A tryptophan stands on a helix of our target, a STAS/SEC14 domain-containing protein from Carboxylicivirga, at the edge of a largely greasy patch bordered by a charged loop. Our binder is a nanobody. Every structure and binding effect you will meet here is computed, not measured.

The target sequence: MDKSTISNTKKQHMTSYAFINNILHVSIEGAATIYDLYDFLDEIGSLDTLPEELKVFYDLRNAQLDLRLDEINVLSKKAEEKTLQCKSVKTAFCVVDPKITAYTMLFSWLPENSKIKREQFSTKEAAIKWLNAD

The starting nanobody: EVQLVESGGGLVQPGGSLRLSCAASGYTSSIVLMGWYRQAPGKGREFVAAITSVGNTNYADSVKGRFTISRDNSKNTVYLQMNSLRAEDTAVYYCAAVAGYDTFKSYWGQGTQVTVSS

Folding the sequences together gives this model.
Amino acid sequence: MDKSTISNTKKQHMTSYAFINNILHVSIEGAATIYDLYDFLDEIGSLDTLPEELKVFYDLRNAQLDLRLDEINVLSKKAEEKTLQCKSVKTAFCVVDPKITAYTMLFSWLPENSKIKREQFSTKEAAIKWLNAD
Amino acid sequence: EVQLVESGGGLVQPGGSLRLSCAASGYTSSIVLMGWYRQAPGKGREFVAAITSVGNTNYADSVKGRFTISRDNSKNTVYLQMNSLRAEDTAVYYCAAVAGYDTFKSYWGQGTQVTVSS
């Protein structure tokens, strides 16, 4: 299975991803900026092979994020735009930090379309189980 | 600035119940999330439950169906009702709040011990 790493030496963060058993696994470690998140979404949106039923697992347990409310709104729109070709998008966040938990819960509330589902989990096992359910 | 005061911890037998409380004071109008985290000896801090200012809730999978988070909007107080307690629920439980309008900060209480033991 291939992993891709995006590194920003100034910010000391690492983003990596791979498809494993029809789930896009994403890990963000260290201090990432909103622009690092935009760059990641642009890279994923450029992939020719996104499945019609997209399942994404974000491991954010080692991430450091400082986002503004307006940036969370923009991020949600950009994520939706980059996955327009998908018939459904399920996204599971694995979170520990209270700020990141707040970001992901706000992010999960934004879509009005029932084809987009976002949920938070404290363990990878629980997240994967949920992604594979129906 | 936000200050958090937890209460309600203690010693309880397996299968028992406890109710934790966390009262927020200070600049509480900017709170967007309150929640509970726990840390057992030798383990990292673990998410337990959270509730947003508009009432949305989220739970760790290990506590779903046993724990209920709720909020008294008039008091800026959150509660964690813990039922069917197990030995693995033994931990220091920390209240957390996330507050802000443009940018967000996390605030923590000092923790309260929950011990589940026969």

Numbering runs sequentially along each chain, without an antibody scheme. That tryptophan is the target's Trp109. Each round changes the nanobody and compares it with the baseline, the best design so far.

We begin with Leu33 to Asp in CDR1, where leucine rests against the target's Thr101 and Ala102. The modelled interface deteriorates sharply. No reliable pose emerges, probably because burying a carboxylate here is costly.

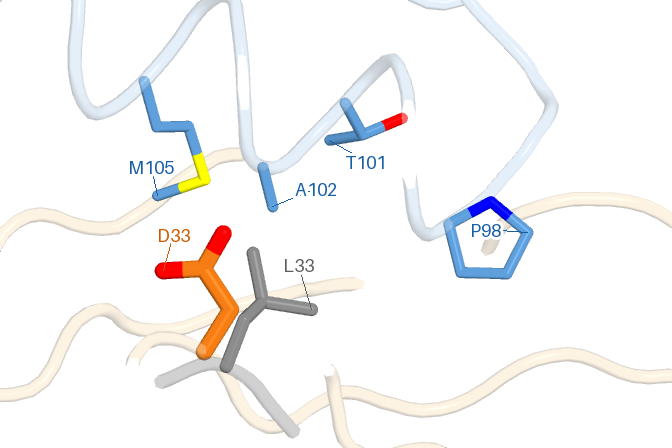
Leu33 to Asp near the target's Thr101 and Ala102, with the old side chain gray, the new one orange and target residues blue. Throughout, dashed lines are the polar contacts of just the one model drawn; the text follows the consensus of the predictions, so the two can differ.

Next is Phe104 to Leu in CDR3. The phenylalanine lies against the target's Leu69, Lys99 and Tyr103. This design is expected to be a stronger binder and becomes the baseline. Leucine keeps those partners, perhaps fitting more comfortably. The nanobody's Ser106 gains a hydrogen bond to the Lys99 backbone, while its Thr103 leaves the target's Arg68.

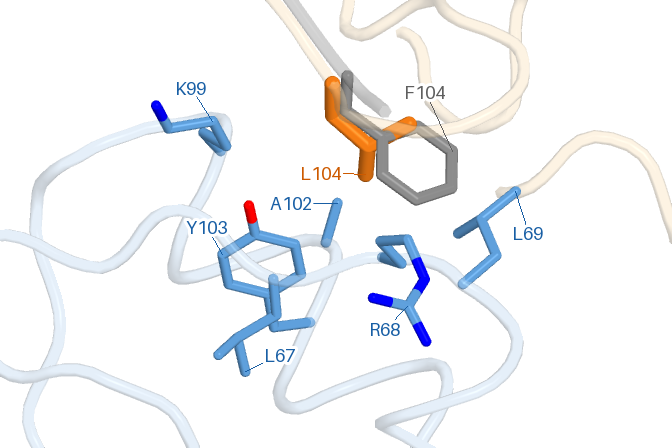
Phe104 to Leu among the target's Leu69, Lys99 and Tyr103.

Now take Ser106 to Arg, replacing that hydrogen-bonding serine. We expect a much weaker binder. No convincing pose appears; arginine may be too long, or unwelcome beside the target's positive Lys99.

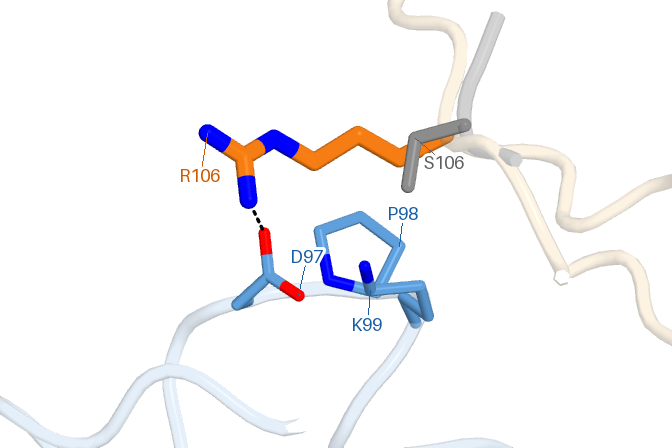
Ser106 to Arg beside the target's Pro98 and Lys99.

The following round pairs Ser106 to Arg with Leu104 to Phe, altering both residues that meet the target's Lys99. The modelled interface deteriorates severely. Again the pose is uncertain, so restoring phenylalanine does not rescue the arginine.

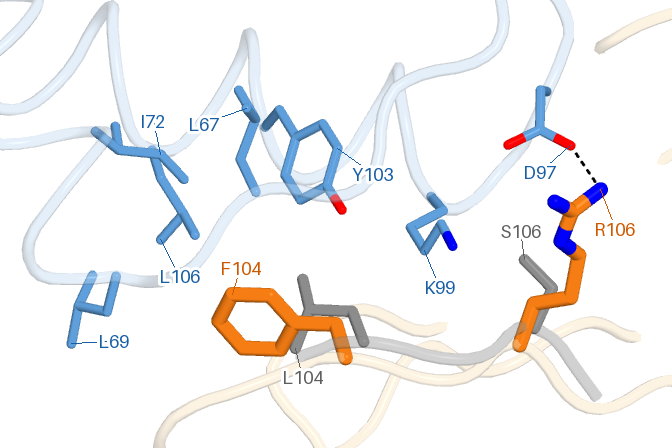
Leu104 to Phe and Ser106 to Arg near the target's Leu69, Lys99 and Tyr103.

Then come Ser106 to Tyr and Asp102 to Gly, the aspartate sharing a backbone hydrogen bond with the target's Leu69. A far weaker binder is expected. Tyrosine lies against the target's Pro98 and Lys99, but glycine only grazes the loop, and both former hydrogen bonds disappear. Either change could be responsible.

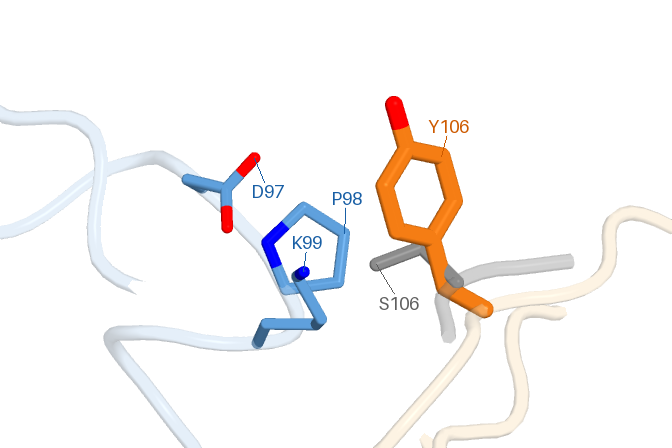
Ser106 to Tyr beside the target's Asp97, Pro98 and Lys99.

With Leu104 to Tyr, we revisit the contact with the target's Leu69, Lys99 and Tyr103. The modelled interface deteriorates. Tyrosine keeps these and adds Ala102, while the framework gains contact with the target's Val96. Extra contact is not enough; an aromatic ring may simply fit less well.

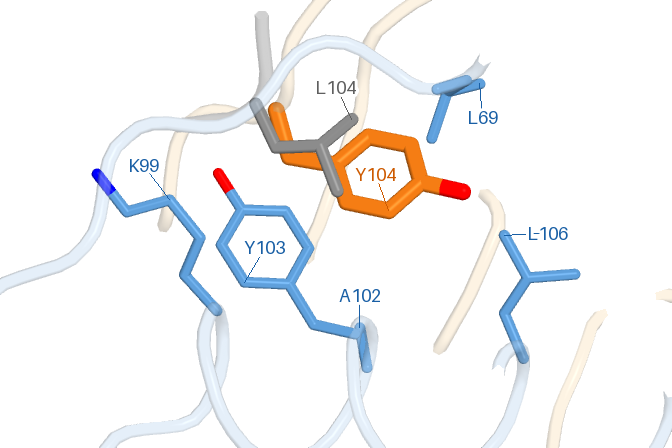
Leu104 to Tyr among the target's Leu69, Lys99, Ala102 and Tyr103.

Ser106 to Trp again replaces the serine bonded to the target's Lys99 backbone. This is expected to be a much weaker binder. It has no dependable pose, suggesting that bulk is a problem even without charge.

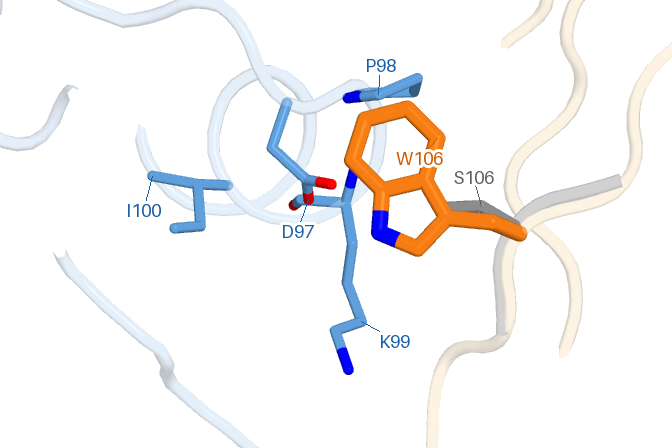
Ser106 to Trp, laid onto the baseline pose, near the target's Pro98 and Lys99.

Over in CDR2, we try Thr57 to Phe, where threonine just brushes the target's Met105. The modelled interface improves greatly, and we carry this forward. Phenylalanine also hardly touches Met105, so its own contacts offer no explanation. The effect may be indirect: the nanobody's Val54 now meets Trp109, and its Asn56 hydrogen-bonds to the Met105 backbone.

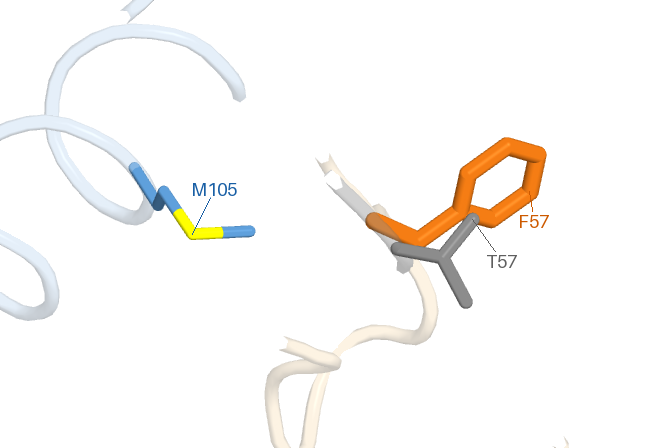
Thr57 to Phe near the target's Met105.

Asp102 to Ser comes together with Ser106 to Phe. In this baseline, the aspartate only skims the target's Leu67 to Leu69 stretch, and the serine its Pro98 and Lys99. We expect a far weaker binder. No trustworthy pose results, which fits crowding at position 106, though the changes cannot be separated.

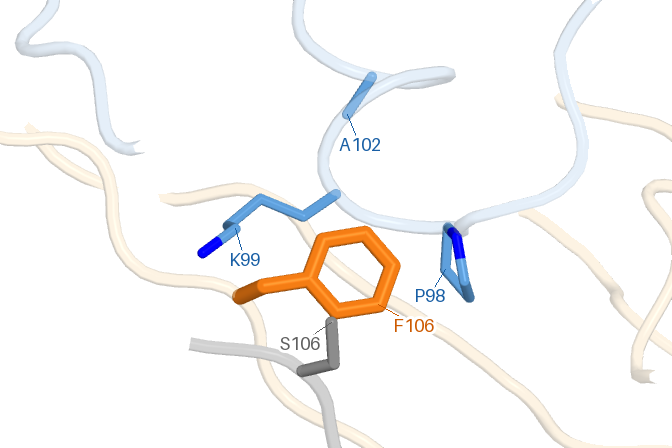
Ser106 to Phe near the target's Pro98, Lys99 and Ala102.

At the base of CDR3, Ala96 to Glu replaces a methyl group resting on the target's Pro98. The modelled interface deteriorates badly. Glutamate scarcely reaches Pro98 or Lys99, and the nanobody's Leu33, Asn56 and Val98 lose contacts. A long, charged side chain probably disturbs the close fit.

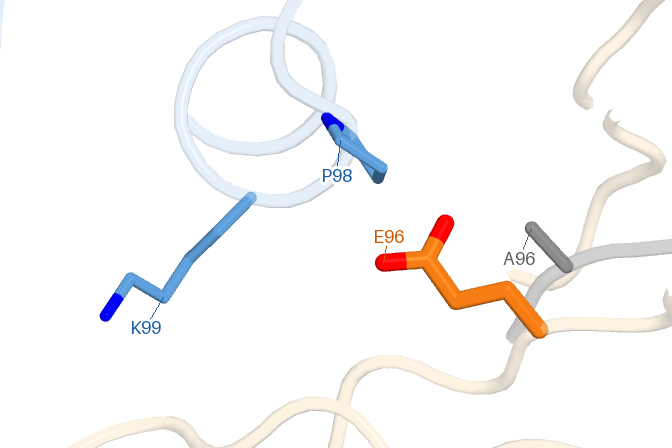
Ala96 to Glu beside the target's Pro98 and Lys99.

Thr52 to Phe changes a CDR2 residue lying against the target's Met105 and Leu106. The result is expected to be a much weaker binder. The ring adds Ala102, but the nanobody's Leu33 loses Thr101, Val54 loses Trp109, and Asn56 loses its hydrogen bond. It may prop its neighbours away from the helix.

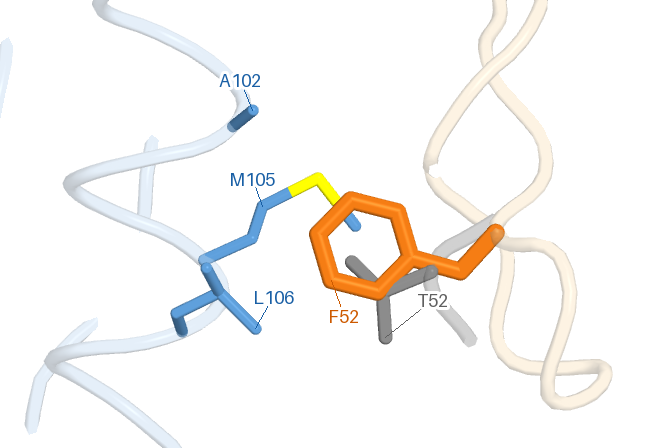
Thr52 to Phe against the target's Ala102, Met105 and Leu106.

What about Leu104 to Asn, at the spot framed by the target's Leu69, Lys99 and Tyr103? The modelled interface deteriorates. Asparagine hydrogen-bonds to that tyrosine but gives up the nonpolar packing, apparently a poor trade.

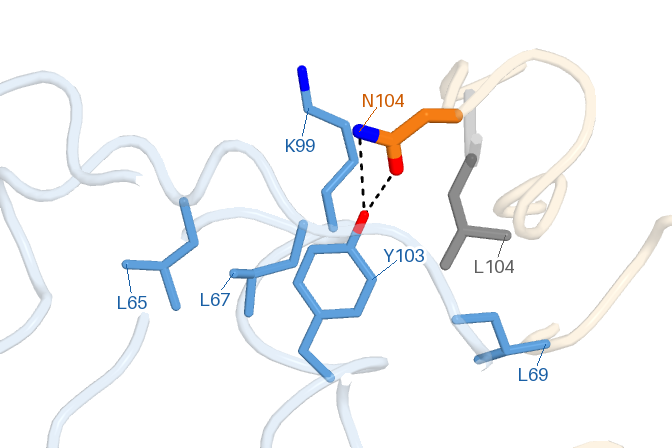
Leu104 to Asn near the target's Leu69, Lys99 and Tyr103.

Ala50 to Arg alters a CDR2 residue touching the target's Met105. A far weaker binder is expected. The nanobody docks differently, with arginine against the target's Ser108 and Trp109 and salt-bridged to Glu119. The original arrangement probably has no room for it.

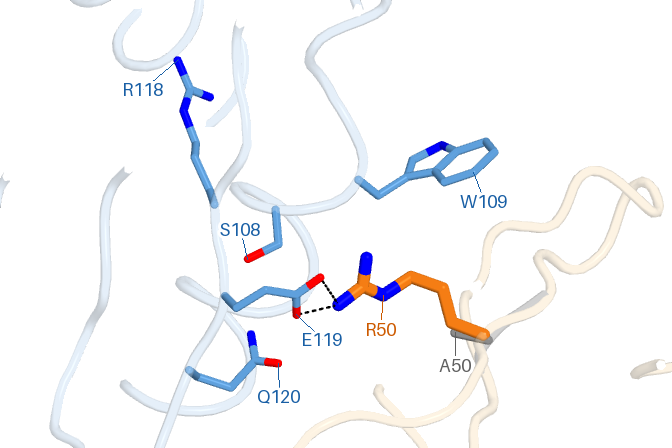
Ala50 to Arg near the target's Ser108, Trp109 and Glu119, with the old binder laid onto the new pose.

We turn to Asn56 to Ser. Asparagine bonds to the target's Met105 backbone and leans on Trp109. The modelled interface holds about level, and the baseline stays. Serine makes only glancing contact with either, suggesting that the hydrogen bond is dispensable.

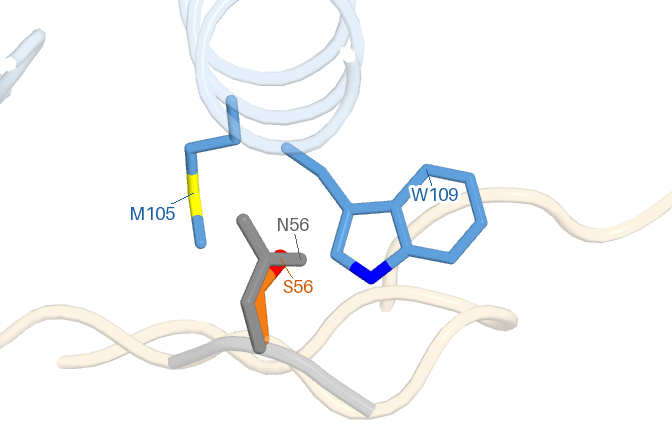
Asn56 to Ser beside the target's Met105 and Trp109.

Back in CDR3, Thr103 to Tyr accompanies Ser106 to Thr. The old threonine grazes the target's Leu67, and the serine its Pro98 and Lys99. This design is expected to be a stronger binder and becomes the baseline. The new tyrosine spreads over the target's Asp66, Leu67 and Arg68, and the new threonine meets Pro98. The nanobody's Asp102 gains a salt bridge with Arg68, and its Val32 reaches Leu69. Fuller coverage of the loop may help, but neither change can be credited alone.

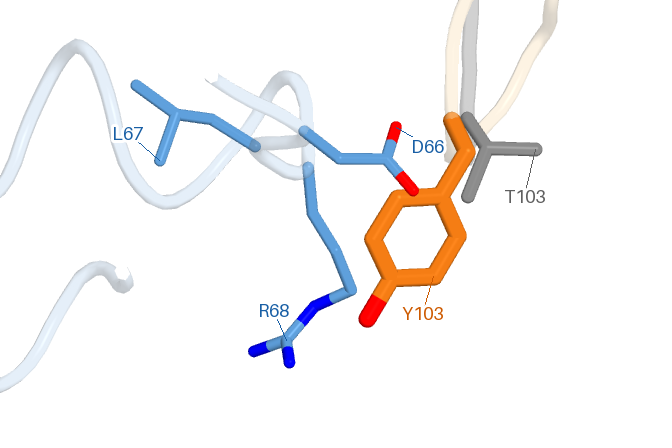
Thr103 to Tyr along the target's Asp66, Leu67 and Arg68.

Val98 to Leu lengthens a CDR3 side chain nestled among the target's Pro98, Lys99 and Ala102. The modelled interface deteriorates. Leucine retains those partners, but the nanobody's Val32 loses Leu69 and its Leu104 loses Lys99, as though the extra carbon nudges them away.

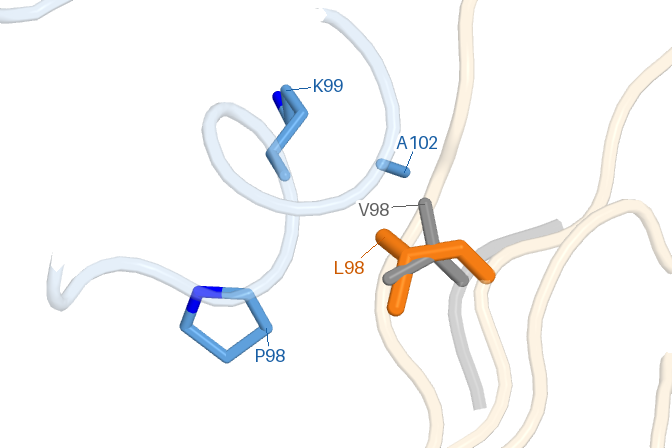
Val98 to Leu among the target's Pro98, Lys99 and Ala102.

Consider Asn56 to Phe, again replacing the residue that meets the target's Met105 backbone and Trp109. We expect a weaker binder. The ring touches Trp109, but the hydrogen bond goes, and the nanobody's Val32 parts from the target's Leu69 and Leu106. Since serine was tolerated without that bond, bulk is the likelier cause.

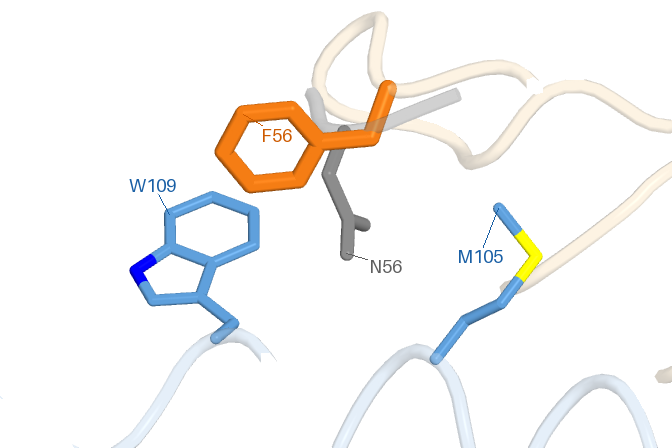
Asn56 to Phe beside the target's Met105 and Trp109.

The best design therefore carries Phe104 to Leu, Thr57 to Phe, Thr103 to Tyr and Ser106 to Thr. Its interface is predicted with confidence, and it is expected to be a far stronger binder than the starting nanobody.

Its sequence: EVQLVESGGGLVQPGGSLRLSCAASGYTSSIVLMGWYRQAPGKGREFVAAITSVGNFNYADSVKGRFTISRDNSKNTVYLQMNSLRAEDTAVYYCAAVAGYDYLKTYWGQGTQVTVSS

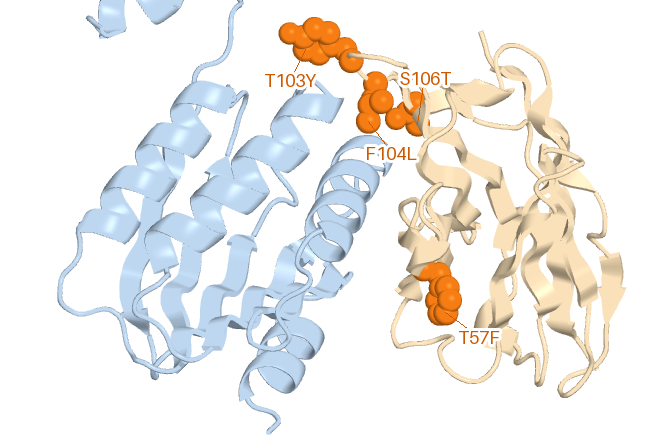
The final complex, with the target pale blue, the nanobody pale orange and the changed side chains as orange spheres.

So what does this target want? The predictions favor modest, uncharged side chains along its helix from Pro98 to Trp109: on the nanobody, Leu33, Ala50, Thr52, Ala96 and Val98, with asparagine or serine at 56 and serine or threonine at 106. Between the target's Leu69, Lys99 and Tyr103, they prefer leucine at 104 to an aromatic ring or an amide. They also favor phenylalanine at 57, apparently for indirect reasons. At the target's charged loop, the favored design offers Asp102 to Arg68 and lays a tyrosine alongside, though that tyrosine is only tested together with Thr106.

The predictions argue against charge at nanobody positions 33, 50 and 96, and against extra bulk at 52, 56, 98 or, beyond threonine, 106. On this surface, a new contact is a poor bargain when it costs the neighbours theirs.